User: A helical tryptophan stands out at this site on a MarR family transcriptional regulator from Desmospora, a DNA-binding protein. We start from a 92-residue minibinder.

Target: MLSNTKPNPYIEKMDHISTEMIRLLNKRNEEELPFKPTSAKFILLHTLFKKGRCMVNDLSTKTNLTSGATTLALNRLEKDGIVQRTRDSHDRRVVWVELSEHGSALVQQLLLRRQQAWEKMLQALSEQEQEIFIQLMEKIHDEMKRSNDSASFLD

Starting binder: MIEELKELIKKLKQEIKAAEDNPMMQAMLEDQLEDVEDELEDAEESGDDDDATARFLNSPEGRQYLQQMEDNPGELNFAEFFQAHFGIPVSQ

Backbone model:
Amino acid sequence: MLSNTKPNPYIEKMDHISTEMIRLLNKRNEEELPFKPTSAKFILLHTLFKKGRCMVNDLSTKTNLTSGATTLALNRLEKDGIVQRTRDSHDRRVVWVELSEHGSALVQQLLLRRQQAWEKMLQALSEQEQEIFIQLMEKIHDEMKRSNDSASFLD
Amino acid sequence: MIEELKELIKKLKQEIKAAEDNPMMQAMLEDQLEDVEDELEDAEESGDDDDATARFLNSPEGRQYLQQMEDNPGELNFAEFFQAHFGIPVSQ
């Protein structure tokens, strides 16, 4: 295994490790939260919590969800009283969406639990290892950003 | 539309069973299954005519959404699934 021209041998290991980490995180969450949103719903809720009130038309762009996933998730979240939609007083084509008071409390609870999970996982690493981990993640993220910009240039 | 959702649920359950040796794929498919089950529940509770979910799913855009999930189970949701489970809390 001396050549770098072969397929990267760590991809299967990365897939296995991330799969096991997700399974362990889900097992813990099953016992503790009465509300467990799917990925699309979580991403919408997180976006609304972070940015505040958003136009419905902008949410697909801000979340990178498809228009369909956004529409369906918002419908369910509104039915459950977690978000509320209001039509703009000056332009009736504009619909605003924001977290309800109940929804804001639920999202805060969800985000606290995810922060606690990350803190626990990082405790497995020394301080020096945490610095290296973050540096490596940032390096990968920067390359992904650069590749997306280059692909746009070539089109 | 309700029958299309029921067929999609049946397919997703079959795909989950077929993916028993791939826990990542199972988790992604289970996430999609839960969303589609919510969509079916919403469409059934309101009837077809006045429900926003039923109206969207009967539209051309809604049919495309359903077709993409049937054609590519799990793959449409990977980036969202990963971000939702491994996303780091944001700082202001």
């Amino acid at each position: 295994m001396l050549s770098n021209t072969k397929p990267n041998p760590y991809i299967e290991k990365m897939d296995h490790i991330s799969t096991e980490m997700i399974r362990l995180l889900n097992k813990r969450n099953e016992e503790e939260l009465p509300f467990k949103p799917t990925s699309a719903k979580f991403i919408l809720l997180h976006t609304l919590f972070k940015k505040g009130r958003c136009m419905v038309n902008d949410l697909s762009t801000k979340t990178n969800l498809t228009s369909g996933a956004t529409t369906l998730a918002l419908n369910r979240l509104e039915k459950d009283g977690i978000v509320q939609r209001t039509r703009d007083s000056h332009d009736r084509r504009v619909v605003w969406v924001e977290l309800s008071e109940h929804g804001s409390a639920l999202v805060q609870q969800l985000l606290l639990r995810r922060q606690q999970a990350w803190e626990k996982m990082l405790q497995a690493l020394s301080e020096q290892e945490q610095e290296i981990f973050i540096q490596l993640m940032e390096k990968i993220h920067d390359e992904m950003k650069r590749s997306n910009d280059s692909a746009s240039f070539l089109d | 539309m309700i029958e299309e959702l029921k067929e999609l649920i049946k397919k997703l359950k079959q795909e989950i069973k077929a993916a028993e040796d791939n826990p990542m794929m199972q988790a992604m498919l289970e996430d999609q299954l839960e969303d589609v089950e919510d969509e079916l529940e919403d469409a059934e509770e309101s009837g077809d005519d006045d429900d926003a979910t039923a109206r969207f799913l009967n539209s051309p855009e809604g049919r495309q959404y359903l077709q993409q999930m049937e054609d590519n189970p799990g793959e449409l949701n990977f980036a969202e699934f990963f971000q939702a489970h491994f996303g780091i809390p944001v700082s202001q």

How do they meet?

Model: Binder helix 5 lies against that tryptophan, W118, and the target's I22. Helices 3 and 4 cover target L72, while acidic residues along helix 2 face target K41, R76 and K79. Nothing here is assayed: every structure and binding effect is a model's prediction.

User: The first mutant makes N22R and F56Y. Binder N22 has no steady contact, and F56 rests on target G68, T71 and L72. Do they cost us binding?

Model: No, predicted binding improves, making this the incumbent. Y56 keeps those partners, R22 grazes target D15, and binder M24 gains backbone hydrogen bonds to target D15 and T19. Neither replacement can take sole credit.

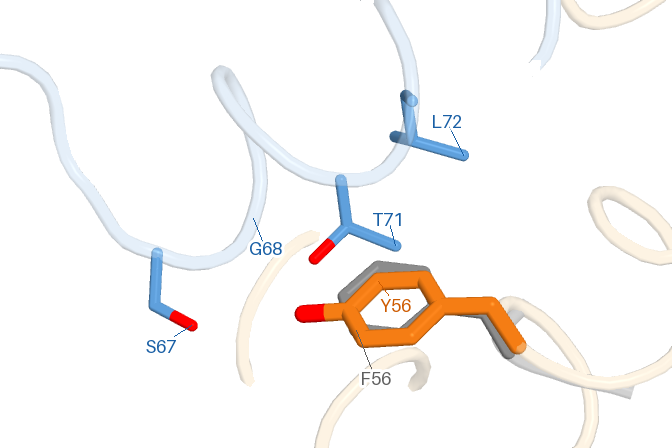
F56Y beside target S67, G68, T71 and L72, with the old side chain gray, the new orange and target residues blue. Here and below, any dashes link polar atoms that lie close in one sampled model; the text follows the consensus of the predictions, so the two can differ.

User: Binder D42 forms salt bridges with target R76 and K79, and F81 touches target I22. Do D42F and F81L leave affinity intact?

Model: No, predicted affinity drops sharply, with no reliable placement of the binder. Losing the charge pairs could contribute, as could shrinking F81.

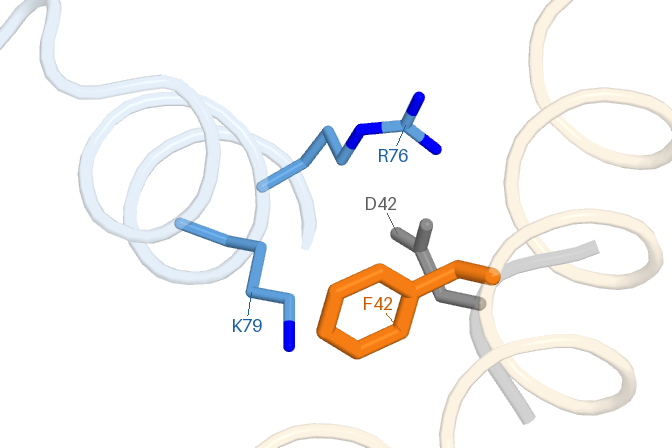
D42F beside target R76 and K79.

User: Binder F86 nestles among target S18, M21, I22, L25 and W118, while P89 touches target Q115. Do F86N and P89K make a weaker binder?

Model: Yes, far weaker in the prediction, and its position becomes uncertain. Polar asparagine probably suits that greasy patch poorly, though P89K may share the blame.

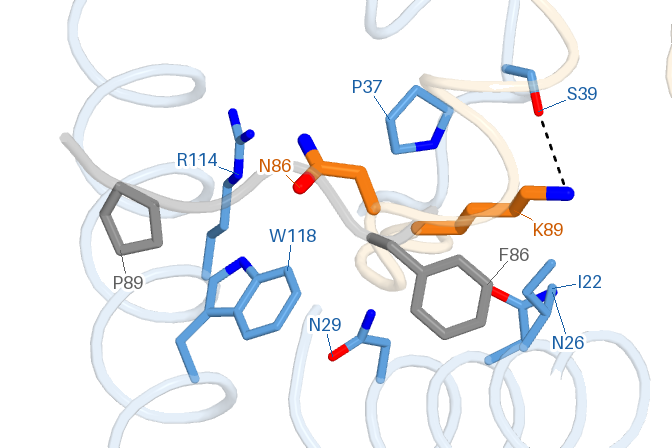
F86N and P89K near target I22, R114 and W118.

User: Binder P23 touches target D15 and T19, Y56 covers target L72, and F78 meets target M144. Do P23R, Y56F and F78T cost anything?

Model: Yes, much of the predicted binding is lost, and no dependable complex emerges. Phenylalanine served at 56 originally, so I suspect the other replacements more.

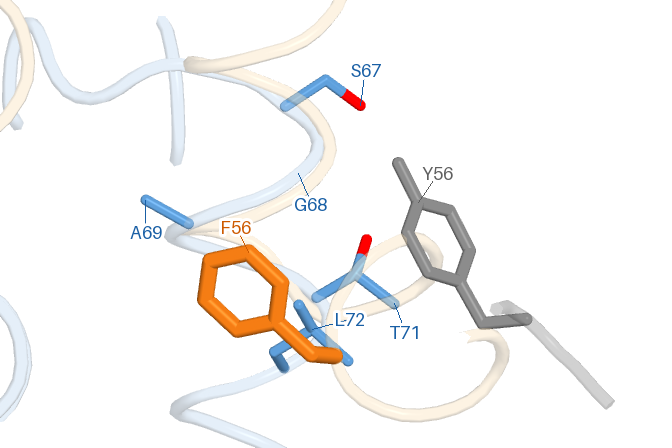
Y56F, laid onto the earlier pose, beside target G68, T71 and L72.

User: Does F81L alone, at that contact with target I22, leave affinity intact?

Model: No, computed affinity falls steeply, again without a trustworthy pose. In this background, leucine may not fill the space the ring does. That also means the earlier loss cannot be pinned on D42F.

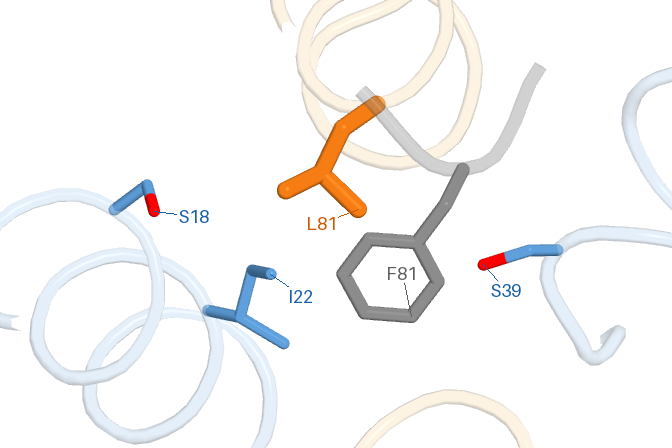
F81L beside target S18, I22 and S39.

User: Does Y56S, removing the ring over target G68, T71 and L72, weaken the binder?

Model: Yes, it is predicted to be weaker. Serine hydrogen-bonds to target N75 but gives up the ring's contacts. Glycine leaves a flat spot on a helix, which a broad ring probably covers better.

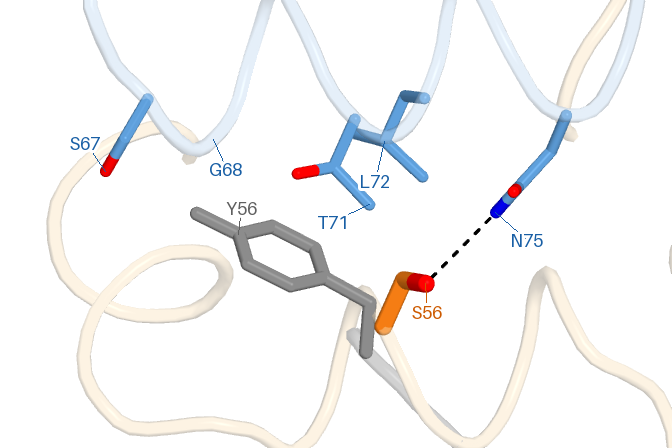
Y56S beside target G68, T71, L72 and N75.

User: This mutant combines Y56W, F81H and A84R. Binder Y56 covers target L72, F81 meets target I22, and A84 sits against target S39 and F42. Is there a cost?

Model: Yes, a large predicted loss, with no convincing placement. Arginine may crowd alanine's niche, or histidine may be too polar, but the effects cannot be separated.

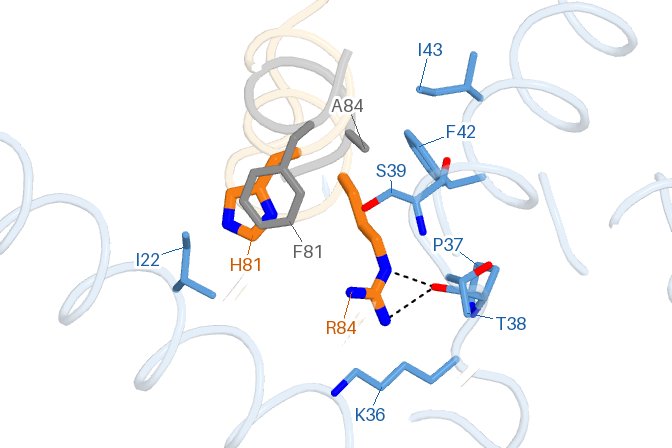
A84R and F81H near target I22, S39 and F42.

User: Binder D31 touches target T38 and hydrogen-bonds to target S39. Does D31E leave affinity intact?

Model: Yes, modelled affinity is about the same, and the incumbent stays. The longer acid keeps those hydrogen bonds, which likely explains the tolerance.

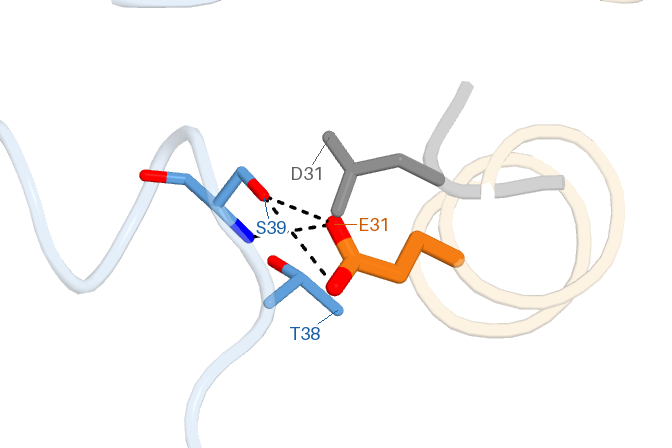
D31E beside target T38 and S39.

User: Binder D38 pairs with target K41 and R76, Y56 covers target L72, and F86 leans on target W118. Do D38E, Y56W and F86G weaken binding?

Model: Yes, predicted binding weakens and the binder shifts. W56 keeps the tyrosine's partners, but E38 loses target K41, and G86 retains only a backbone hydrogen bond to W118. Either loss could be responsible.

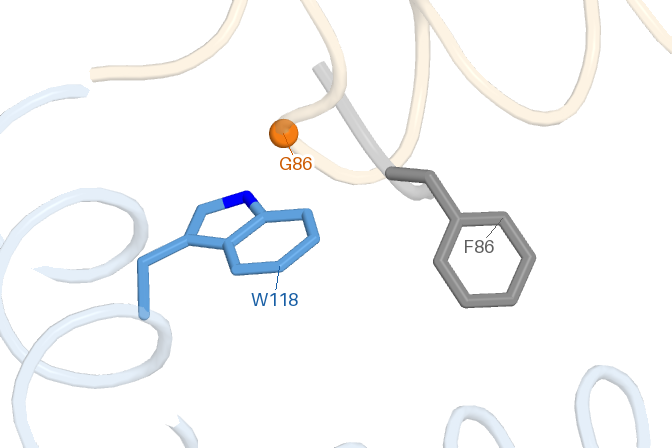
F86G beside target W118, with the old binder laid onto the new pose.

User: Binder T53 touches target L72, and Q92 has no steady partner. Do T53N and Q92E cost anything?

Model: No, predicted binding holds, though the incumbent stays. N53 hydrogen-bonds to target L72 and N75, while binder D38 and E41 lose their salt bridges to target R76. Gains and losses may cancel.

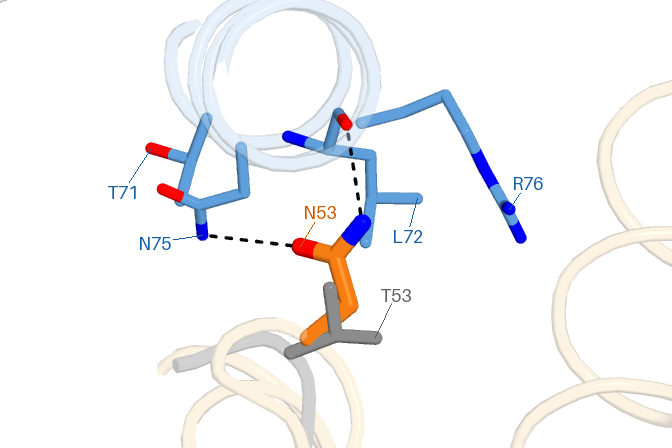
T53N beside target T71, L72, N75 and R76.

User: Binder A27, in helix 2, makes no lasting contact. Does A27L leave affinity intact?

Model: Predicted affinity actually increases, giving a new incumbent. Leucine reaches target T19 and I22, probably burying nonpolar surface that alanine is too short to cover.

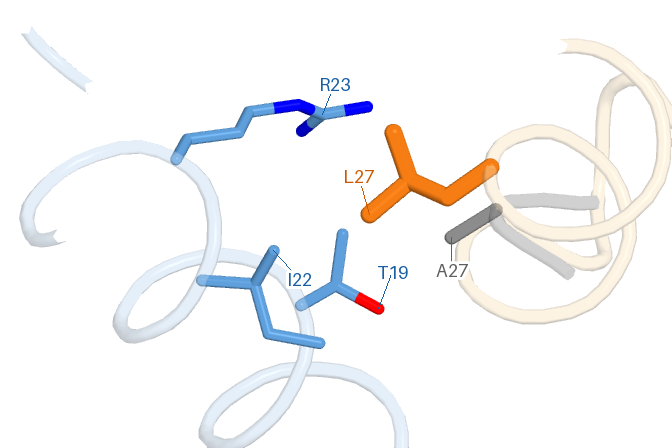
A27L beside target T19, I22 and R23.

User: Binder T53 touches target L72, Y65 lies over target G68, A69 and L72, and H85 meets target I22. Do T53D, Y65F and H85N make a weaker binder?

Model: Yes, much weaker by prediction. F65 keeps its partners, D53 hydrogen-bonds to target N75, and N85 to target N26 and S39. However, binder D38 and E41 let go of target R76. That also happens with T53N, where predicted binding holds, so the contacts do not fully explain this drop.

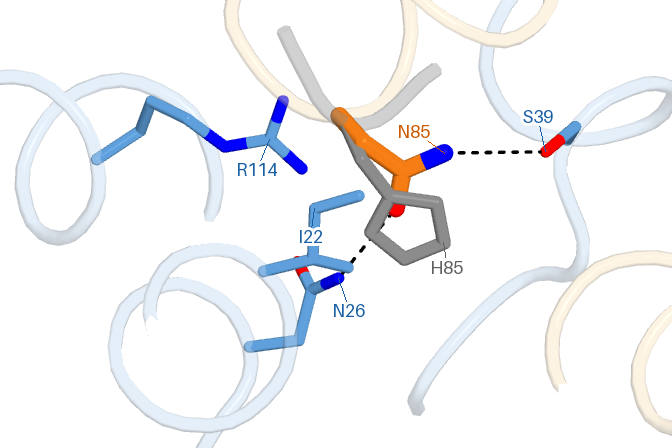
H85N beside target I22, N26, S39 and R114.

User: What about Y65F, over target G68, A69 and L72, with M69R and F78A, neither at a steady contact in the incumbent? Any cost?

Model: No, this mutant gains predicted binding and becomes the incumbent. F65 keeps its partners, R69 brushes target L72, and A78 stays clear. Binder A84 regains target F42, but such small changes leave the cause unclear.

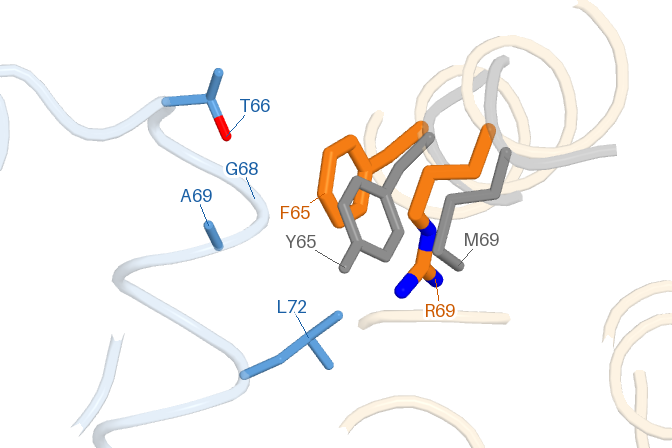
Y65F and M69R beside target T66, G68, A69 and L72.

User: Binder E34 touches target T38, E70 has no regular partner, and H85 meets target I22. Do E34K, E70M and H85N leave affinity intact?

Model: Computed affinity rises, and all three carry forward. K34 and N85 keep those contacts, M70 makes none, and N85 adds a backbone hydrogen bond to target R114. No replacement is isolated, but Y65F and H85N now both appear in improved mutants, pointing suspicion for the earlier drop toward T53D.

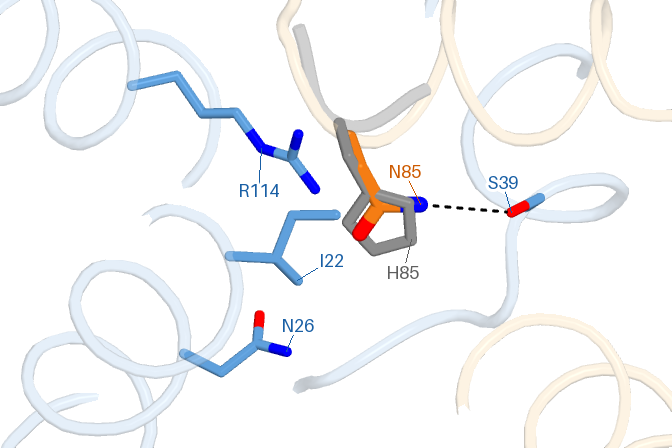
H85N beside target I22, N26, S39 and R114.

User: Binder M24 lies against target S18, T19 and I22, E80 against target I43 and L65, and F81 against target I22. Do M24L, E80I and F81L weaken binding?

Model: No, predicted binding is essentially unchanged, so the incumbent stays. L24 keeps only its backbone hydrogen bonds, I80 adds target S39 and N64, and L81 still touches I22. F81L is tolerated here, perhaps because I80 or the previously added L27 compensates.

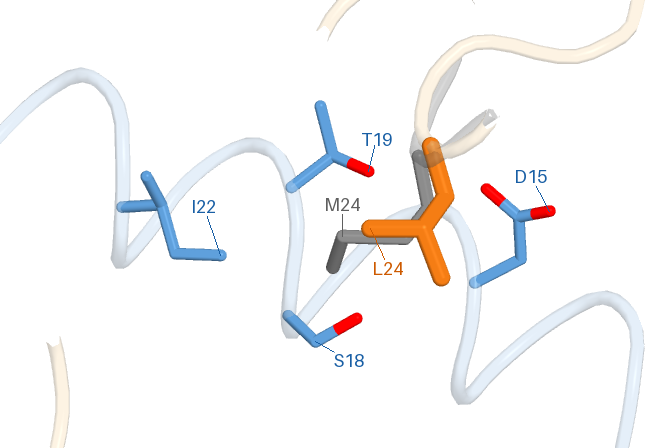
M24L beside target D15, S18, T19 and I22.

User: Which design is best overall?

Model: The one carrying N22R, A27L, E34K, F56Y, Y65F, M69R, E70M, F78A and H85N. It is predicted to bind far better than the start, with a confidently modelled interface.

Final binder: MIEELKELIKKLKQEIKAAEDRPMMQLMLEDQLKDVEDELEDAEESGDDDDATARYLNSPEGRQFLQQRMDNPGELNAAEFFQANFGIPVSQ

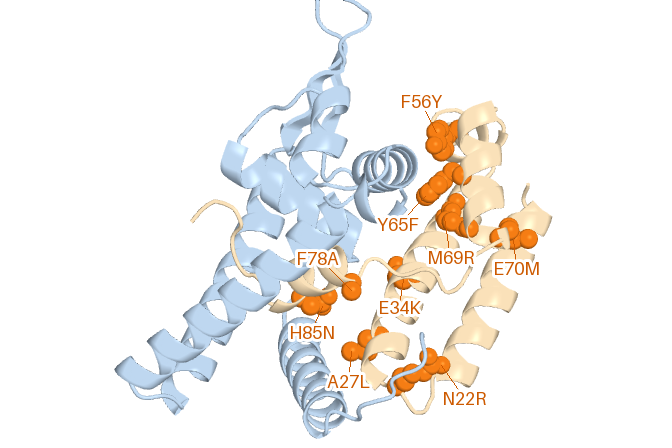
The final complex, target pale blue and binder pale orange, with side chains changed from the start as orange spheres.

User: What does this target want from a binder?

Model: The predictions favor nonpolar cover around target I22 and W118, with leucine at binder position 27 and phenylalanine at 81 and 86. They favor aromatic rings at binder 56 and 65 over target G68 and L72. The best design also keeps acids at 35, 38, 41, 42 and 45 facing target K41, R76 and K79, and either acid suits binder 31, beside target S39.

They disfavor serine at binder 56, and leucine at 81 depending on its surroundings. Losing the ring at 86, arginine at 84 and aspartate at 53 also look risky, though that evidence comes only from combined replacements.